# Designing a minibinder for trans-L-3-hydroxyproline dehydratase

The target is trans-L-3-hydroxyproline dehydratase from Pteriomorphia, possibly a single domain of it.

Target sequence: MPLTLPVKVSTTEMHTGGEPCRIVESGLPVLQGATLLDKINYMRNNLDEYRRLLMWEPRGHSDMFGMLLVTPDIESCDFACIFIHNEGCSTMCGHALIAFGRYAIEKGLVKTITSPETRVNIQCPCGPVTAYVTYDGKSTSAVRFQSVPCFVFKTGSDLHFCLE

Starting binder: MKLLDPLYIGSKLIAPFDEEVLAILRAHLRGAKITSIRREGNRIIVRYKYPKSDREYTMIYELN

Modelled complex:
């Protein structure tokens, strides 16, 4: 189904080491579903035109990567993320999580900010991840994270991997 | 950065923009040819084309 104009989608454009990350702030219809996986399925089945709008030329390219912020379904997580790219959705993206960790702190979205390191608990499709963001009281810098063990599975044409 | 269509690169961009802005532009316009870029206050206005098309697009970045 084609998008009905006008369409307004707000994003923050970031990169990690030259790899792009488009963080979607608003403008998509509400993703339906009780769990993160339900919301991912809703995105695939009902909102794929928004993914193409954001990821394909002229606004994106074959290497563009994006992230949707949604309400977590795990109590210990502060945020939940859906990763999108040119061909579909993925279960994990390290460069996107690095960008998001910095974004969340710099935008004031994290409740408890600590220095020299702030902890951000993020629900990803492959499980919860804790990002540890170096923060000096004014700006963010290095990000490291600890993920649960992942497994490779195939969804449509996608392959999903754990990060180190 | 907000809902603004960014991005362009030309030789004239060179001097006034810091390294992080250039890194974002390179990442987000991979494969495009930028035909003009200018700064208006906290906005960067970029025009660009892809090689396969005569269409020219405009993106506007808002710096934070």
């Amino acid at each position: 189904m084609p998008l009905t104009l006008p369409v307004k989608v707000s994003t923050t454009e970031m990169h990690t080491g030259g790899e792009p990350c488009r963080i979607v702030e608003s403008g998509l219809p509400v993703l339906q579903g009780a769990t993160l996986l339900d919301k991912i399925n809703y995105m695939r089945n009902n909102l794929d035109e928004y993914r193409r709008l954001l990821m394909w030329e002229p606004r994106g390219h074959s290497d563009m990567f994006g992230m949707l912020l949604v309400t977590p379904d795990i109590e210990s997580c502060d945020f939940a993320c859906i990763f999108i790219h040119n061909e579909g959705c993925s279960t994990m993206c390290g460069h996107a999580l690095i960008a998001f960790g910095r974004y969340a702190i710099e935008k004031g979205l994290v409740k408890t900010i600590t220095s020299p390191e702030t902890r951000v608990n993020i629900q990803c499709p492959c499980g919860p991840v804790t990002a540890y963001v170096t923060y000096d009281g004014k700006s963010t810098s290095a990000v490291r994270f600890q993920s649960v063990p992942c497994f490779v599975f195939k969804t449509g044409s996608d392959l999903h991997f754990c990060l180190e | 950065m907000k809902l603004l269509d960014p991005l362009y690169i030309g030789s004239k961009l060179i001097a006034p923009f810091d390294e992080e802005v250039l890194a974002i532009l390179r990442a987000h316009l991979r494969g495009a040819k930028i035909t003009s870029i200018r700064r208006e206050g906290n906005r960067i206005i970029v025009r660009y084309k892809y090689p396969k098309s005569d269409r020219e697009y405009t993106m506007i970045y808002e710096l934070n």

All structures and binding effects here are computed, not measured.

## The binder's helix and nearby loops

Which way does predicted affinity move with phenylalanine in place of both Lys2 and Leu3, and leucine in place of Ala27? Downward, and no reliable pose emerges. Positions 2 and 3 had no stable contacts, but Ala27 sat against target Pro20, where leucine may be too bulky.

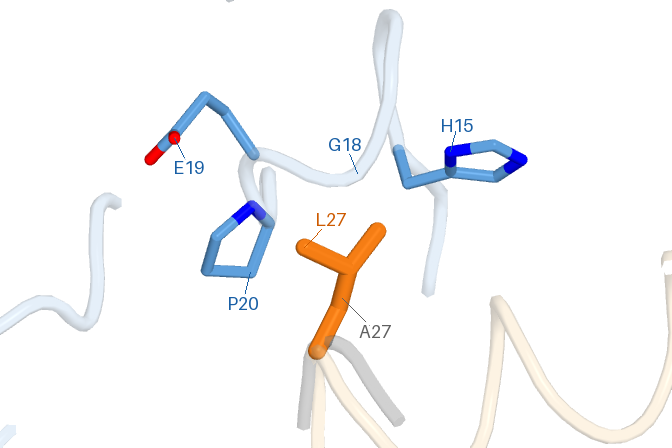
Leucine in place of Ala27, overlaid on the earlier pose near target Pro20, with old side chains gray, new ones orange and target residues blue. Each close-up shows one of several predicted models, with close polar atoms joined by dashes; the description keeps to bonds found in a majority of the models.

Does modelled binding drop with methionine in place of Leu3, glutamine in place of Ala27 and lysine in place of Arg30? Yes, sharply, leaving the pose uncertain. Arg30 formed salt bridges with target Glu19 and Asp63 and hydrogen-bonded to the Gly18 backbone. Lysine keeps the charge but perhaps cannot reproduce that network.

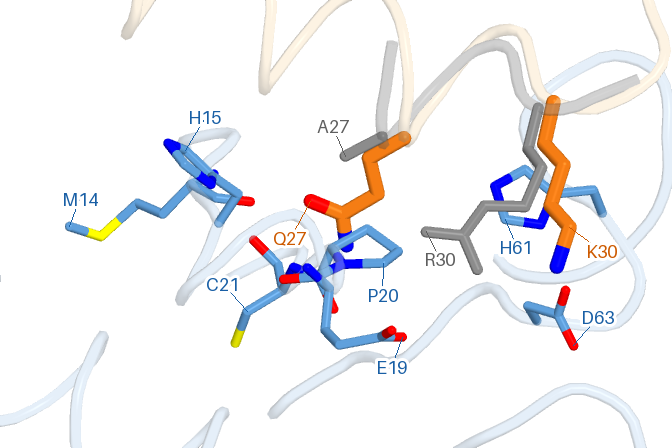
Lysine in place of Arg30 and glutamine in place of Ala27, overlaid on the earlier pose near target Glu19, Pro20 and Asp63.

Is tyrosine in place of both Glu20 and Arg30 predicted to help, harm or do nothing? To harm, greatly. No dependable pose remains, but Glu20's hydrogen bond to target His15 is at risk, and tyrosine cannot supply Arg30's salt bridges.

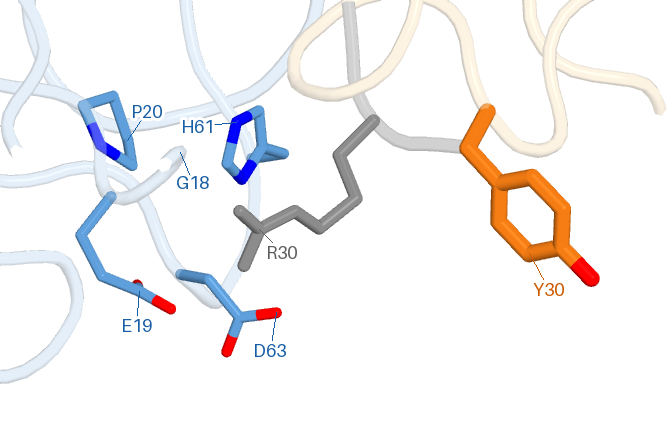
Tyrosine in place of Arg30, overlaid on the earlier pose near target Glu19 and Asp63.

Is valine in place of His28 expected to increase affinity? Yes, and this becomes the best design so far. Histidine hydrogen-bonded to target Glu13 and the Met14 backbone. In a shifted pose, valine rests against target Glu13 and Met64, and its backbone bonds to His61. A compact nonpolar group may seat the helix better.

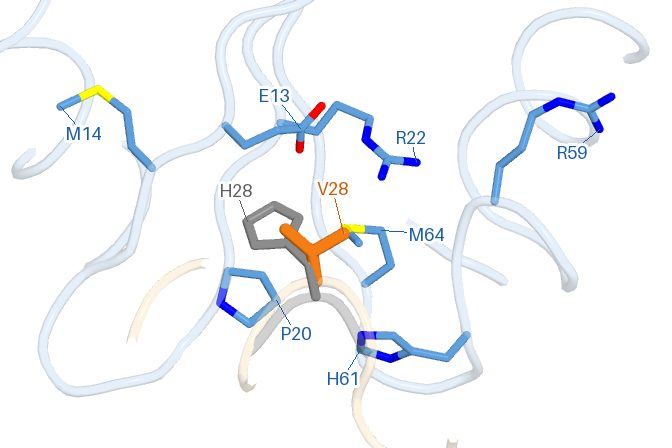
Valine in place of His28, beside target Glu13, His61 and Met64.

Where does predicted affinity go with glutamate in place of Ala27, isoleucine in place of Arg30 and glutamine in place of Tyr48? Far down, with no trustworthy pose. The trial swaps a cation for an anion near target Glu19 and Asp63, which probably repels them, and endangers Tyr48's hydrogen bond to the target Pro58 backbone.

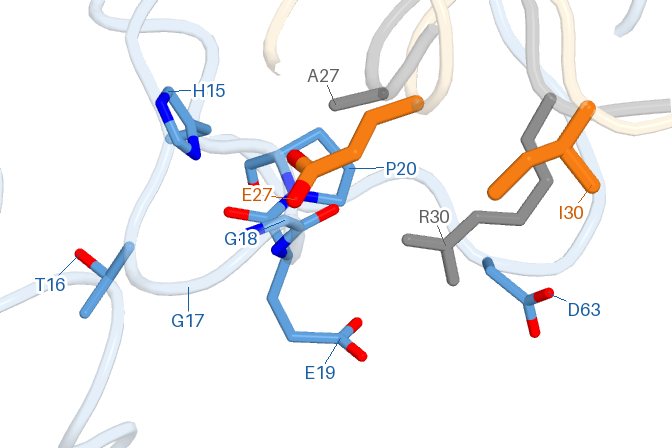
Isoleucine in place of Arg30 and glutamate in place of Ala27, overlaid on the earlier pose near target Glu19, Pro20 and Asp63.

Does computed binding fall with glutamate in place of Pro6, methionine in place of Ala23 and glutamine in place of Met59? No, it climbs, and all three carry forward. Glu6 just brushes target Lys8, Met23 lies against target His15 as alanine did, and Gln59 loses methionine's contact with target Arg59. These contacts do not clearly explain the gain.

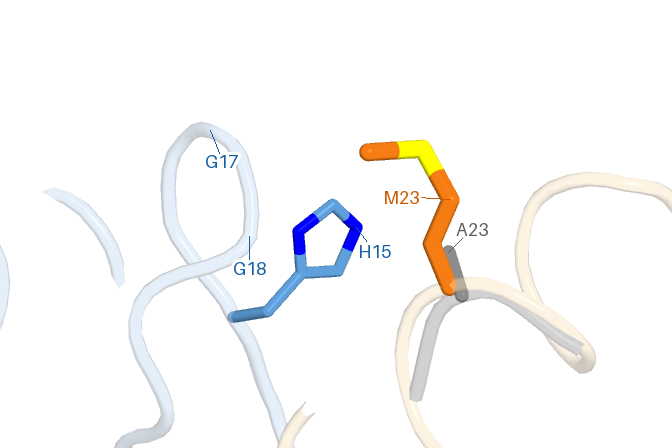
Methionine in place of Ala23, beside target His15.

## The binder's first strand and its neighbours

Would threonine in place of Leu3, with leucine in place of Tyr61, raise, lower or preserve predicted affinity? Lower it. Position 3 loses a backbone hydrogen bond with target Thr11, and position 61 leaves target Glu13. Binder Val28 also loses target His61 and Met64, suggesting that the disturbance spreads.

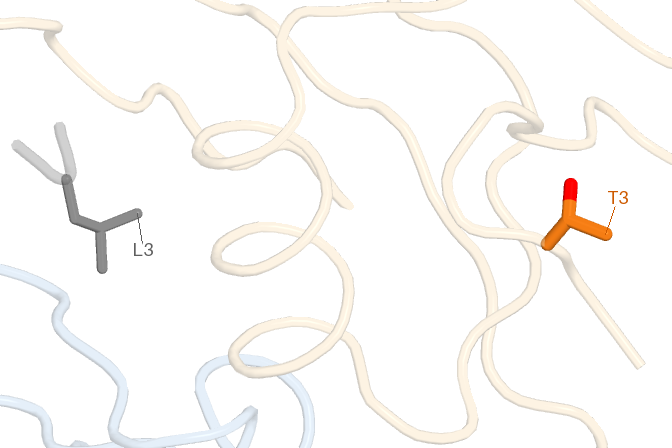
Threonine in place of Leu3, with the old binder overlaid on the new pose and no target residue close enough to draw.

Should we expect tighter binding from glutamate in place of Gly10 and methionine in place of Ile14? Yes, and both are kept. Neither old residue had a lasting contact. The pose shifts, and Glu10 pairs its backbone with target Val9 and Thr11 while forming a salt bridge with Lys8. Met14 pairs with the target Glu13 backbone and nestles against target Met14, Arg102, Tyr103 and Glu106. Joining the target's strand edge plausibly explains the gain, though neither mutation earns sole credit.

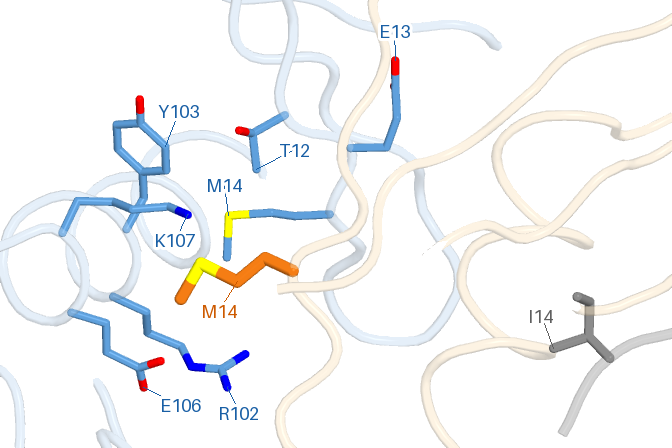
Methionine in place of Ile14 near target Glu13, Tyr103 and Glu106, with the old binder overlaid on the new pose.

In which direction does arginine in place of Pro16 move modelled affinity? Upward, so it stays. Proline only grazed target Arg102, whereas arginine lies against it despite their like charges. Arginines can stack, and nearby target Glu106 may offset the repulsion.

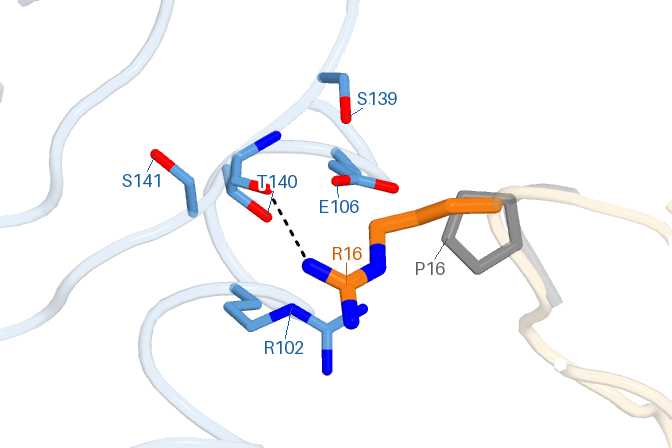
Arginine in place of Pro16, near target Arg102, Glu106 and Thr140.

Does predicted binding weaken with leucine in place of Arg16 and phenylalanine in place of Tyr61? Yes, severely, and the pose becomes unreliable. Leucine may suit the charged surroundings of target Arg102 poorly, while phenylalanine removes a hydroxyl near target Glu13. This trial alone cannot separate them.

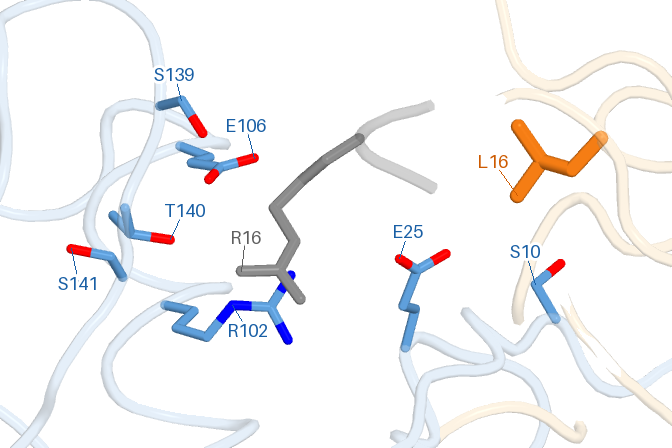
Leucine in place of Arg16, overlaid on the earlier pose near target Arg102 and Glu106.

## Across the helix and strands

Is arginine in place of Met23 computed to be helpful, harmful or neutral? About neutral, so methionine stays. Both lean on target His15, and the added charge finds no partner.

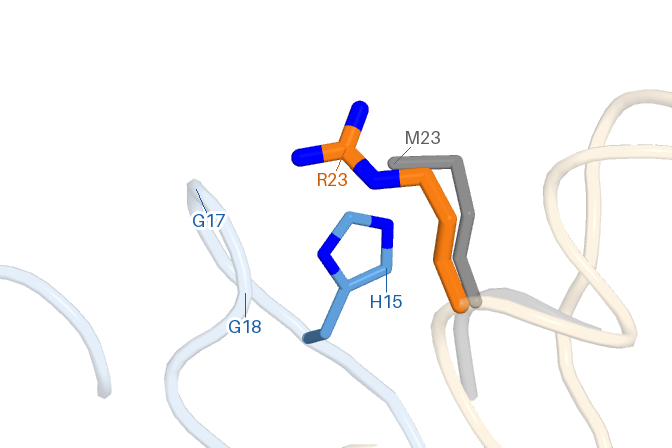
Arginine in place of Met23, beside target His15.

Is an increase in affinity expected from glutamate in place of both Leu4 and Ile9, with phenylalanine in place of Tyr48? No, a large decrease, without a credible pose. Leu4 touched target Leu53, and Ile9 touched target Thr11, Leu54 and Arg59. Burying charges against those leucines is probably costly, and phenylalanine cannot make Tyr48's hydrogen bond.

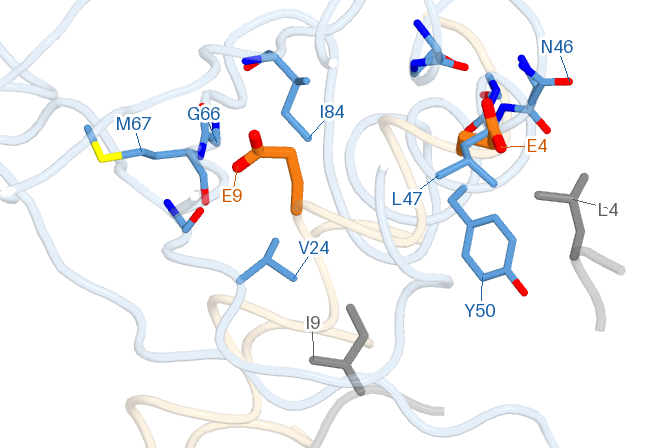
Glutamate in place of Ile9 and Leu4, overlaid on the earlier pose, with target residues including Arg22, Leu47 and Tyr50.

How does predicted affinity respond to histidine in place of Ala27 and asparagine in place of Tyr48? It falls steeply. Histidine keeps alanine's contacts and adds a hydrogen bond to the target Gly18 backbone, but binder Arg30 loses its salt bridge with target Glu19. Asn48 no longer reaches target Pro58. The losses apparently outweigh the new bond.

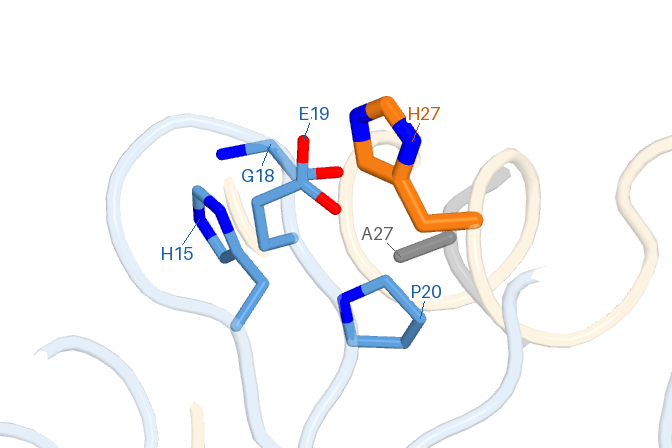
Histidine in place of Ala27, beside target Gly18, Glu19 and Pro20.

Does modelled binding suffer with phenylalanine in place of Leu7, asparagine in place of Phe17 and tryptophan in place of Tyr50? No, it improves, and all three are kept. Phe7 retains leucine's contacts with target Val9, Leu53 and Arg59 and adds Val7, Tyr50 and Leu54. Trp50 extends its packing from target Glu57 and Pro58 to Gly60 and His61. Position 17 makes no lasting contact either way, so fuller aromatic coverage is the likely reason.

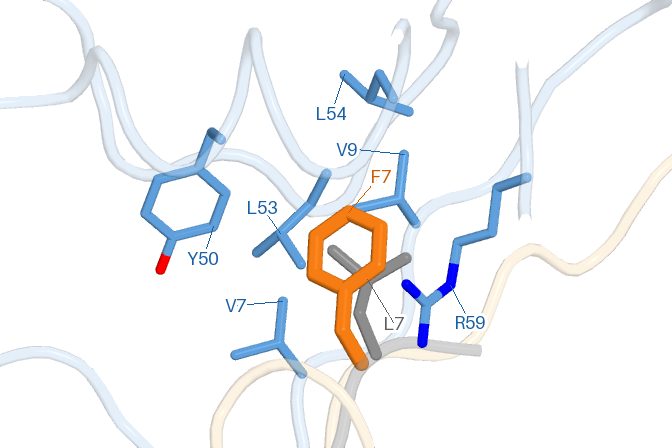
Phenylalanine in place of Leu7, among target Val7, Val9, Tyr50, Leu53 and Leu54.

Does histidine in place of Glu10 enhance, reduce or preserve predicted affinity? It roughly preserves it, and glutamate stays. Contact with target Lys8 goes, as do binder Ser11's hydrogen bonds, but backbone pairing with target Val9 and Thr11 survives. That pairing seems to matter more than the side chain's charge.

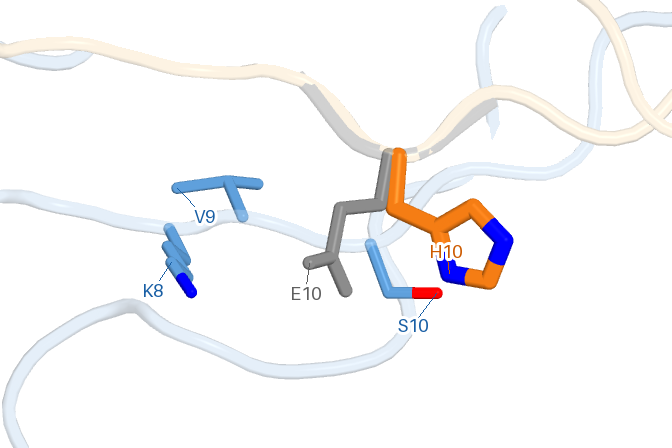
Histidine in place of Glu10, beside target Lys8, Val9 and Ser10.

Is phenylalanine in place of Tyr61, by itself, expected to strengthen binding? No, little change is expected, and tyrosine stays. Either ring rests on target Glu13, so the hydroxyl looks dispensable. This points to Leu16 as the likelier cause when the two were tried together.

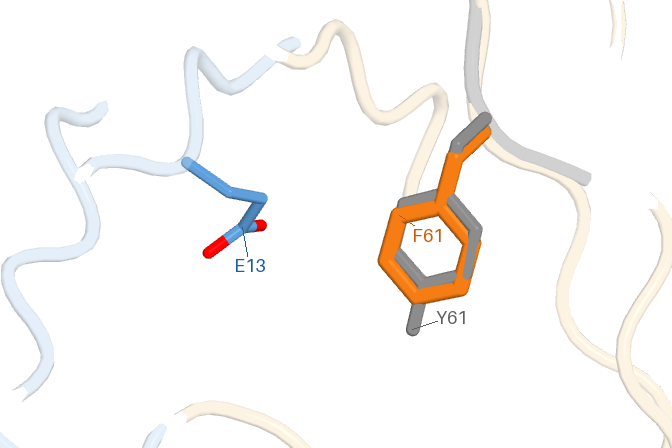
Phenylalanine in place of Tyr61, beside target Glu13.

Which way does computed affinity go with serine in place of Ile9, threonine in place of Met14 and tyrosine in place of Trp50? Downward. Ser9 gives up target Thr11, Leu54 and Arg59. Thr14 keeps its backbone pairing but loses target Tyr103 and Glu106, and Tyr50 covers less of the target's loop. Each smaller side chain sheds packing, so all may contribute.

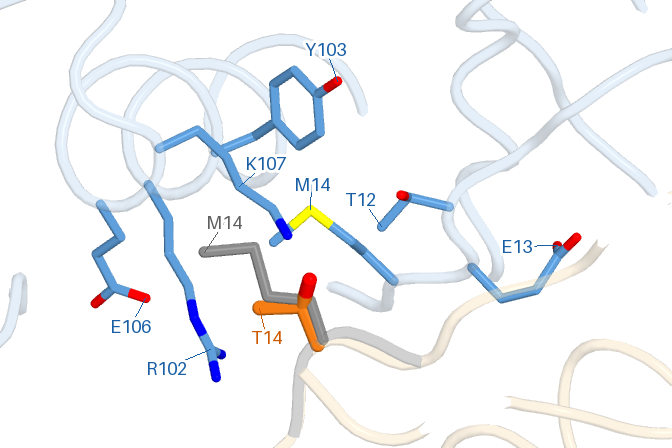
Threonine in place of Met14, near target Glu13, Tyr103 and Glu106.

## What this target wants

The best design overall carries Glu6, Phe7, Glu10, Met14, Arg16, Asn17, Met23, Val28, Trp50 and Gln59. It is predicted to bind far better than the start, with a confidently modelled interface.

Final binder: MKLLDEFYIESKLMARNDEEVLMILRAVLRGAKITSIRREGNRIIVRYKWPKSDREYTQIYELN

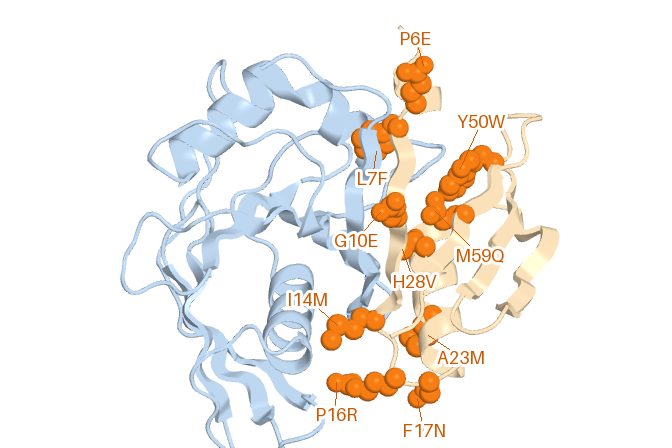
The final complex, with the target pale blue, the binder pale orange and side chains that differ from the start as orange spheres.

The predictions favor a binder strand whose backbone pairs with the target from Val7 to Glu13, with substantial nonpolar side chains along it: Phe7 and Ile9 by target Leu54, and Met14 by target Tyr103. Binder Arg16 suits the polar patch beyond, where the final model has it bonding to target Glu106 and Thr140.

Along the helix, they favor Glu20 by target His15, small Ala27 against target Pro20 and compact Val28 by target Met64, followed by Arg30 bridging target Glu19 and Asp63. Around target Pro58, they favor Tyr48's hydrogen bond and Trp50's broad ring. Binder positions 10 and 23 allow some variety, and position 61 accepts tyrosine or phenylalanine.

The predictions discourage enlarging Ala27, replacing Arg30 or Tyr48, putting leucine at 16, introducing acids at 4 and 9, and shrinking 9, 14 or 50. These warnings come from combined mutations, so each one's individual weight is uncertain.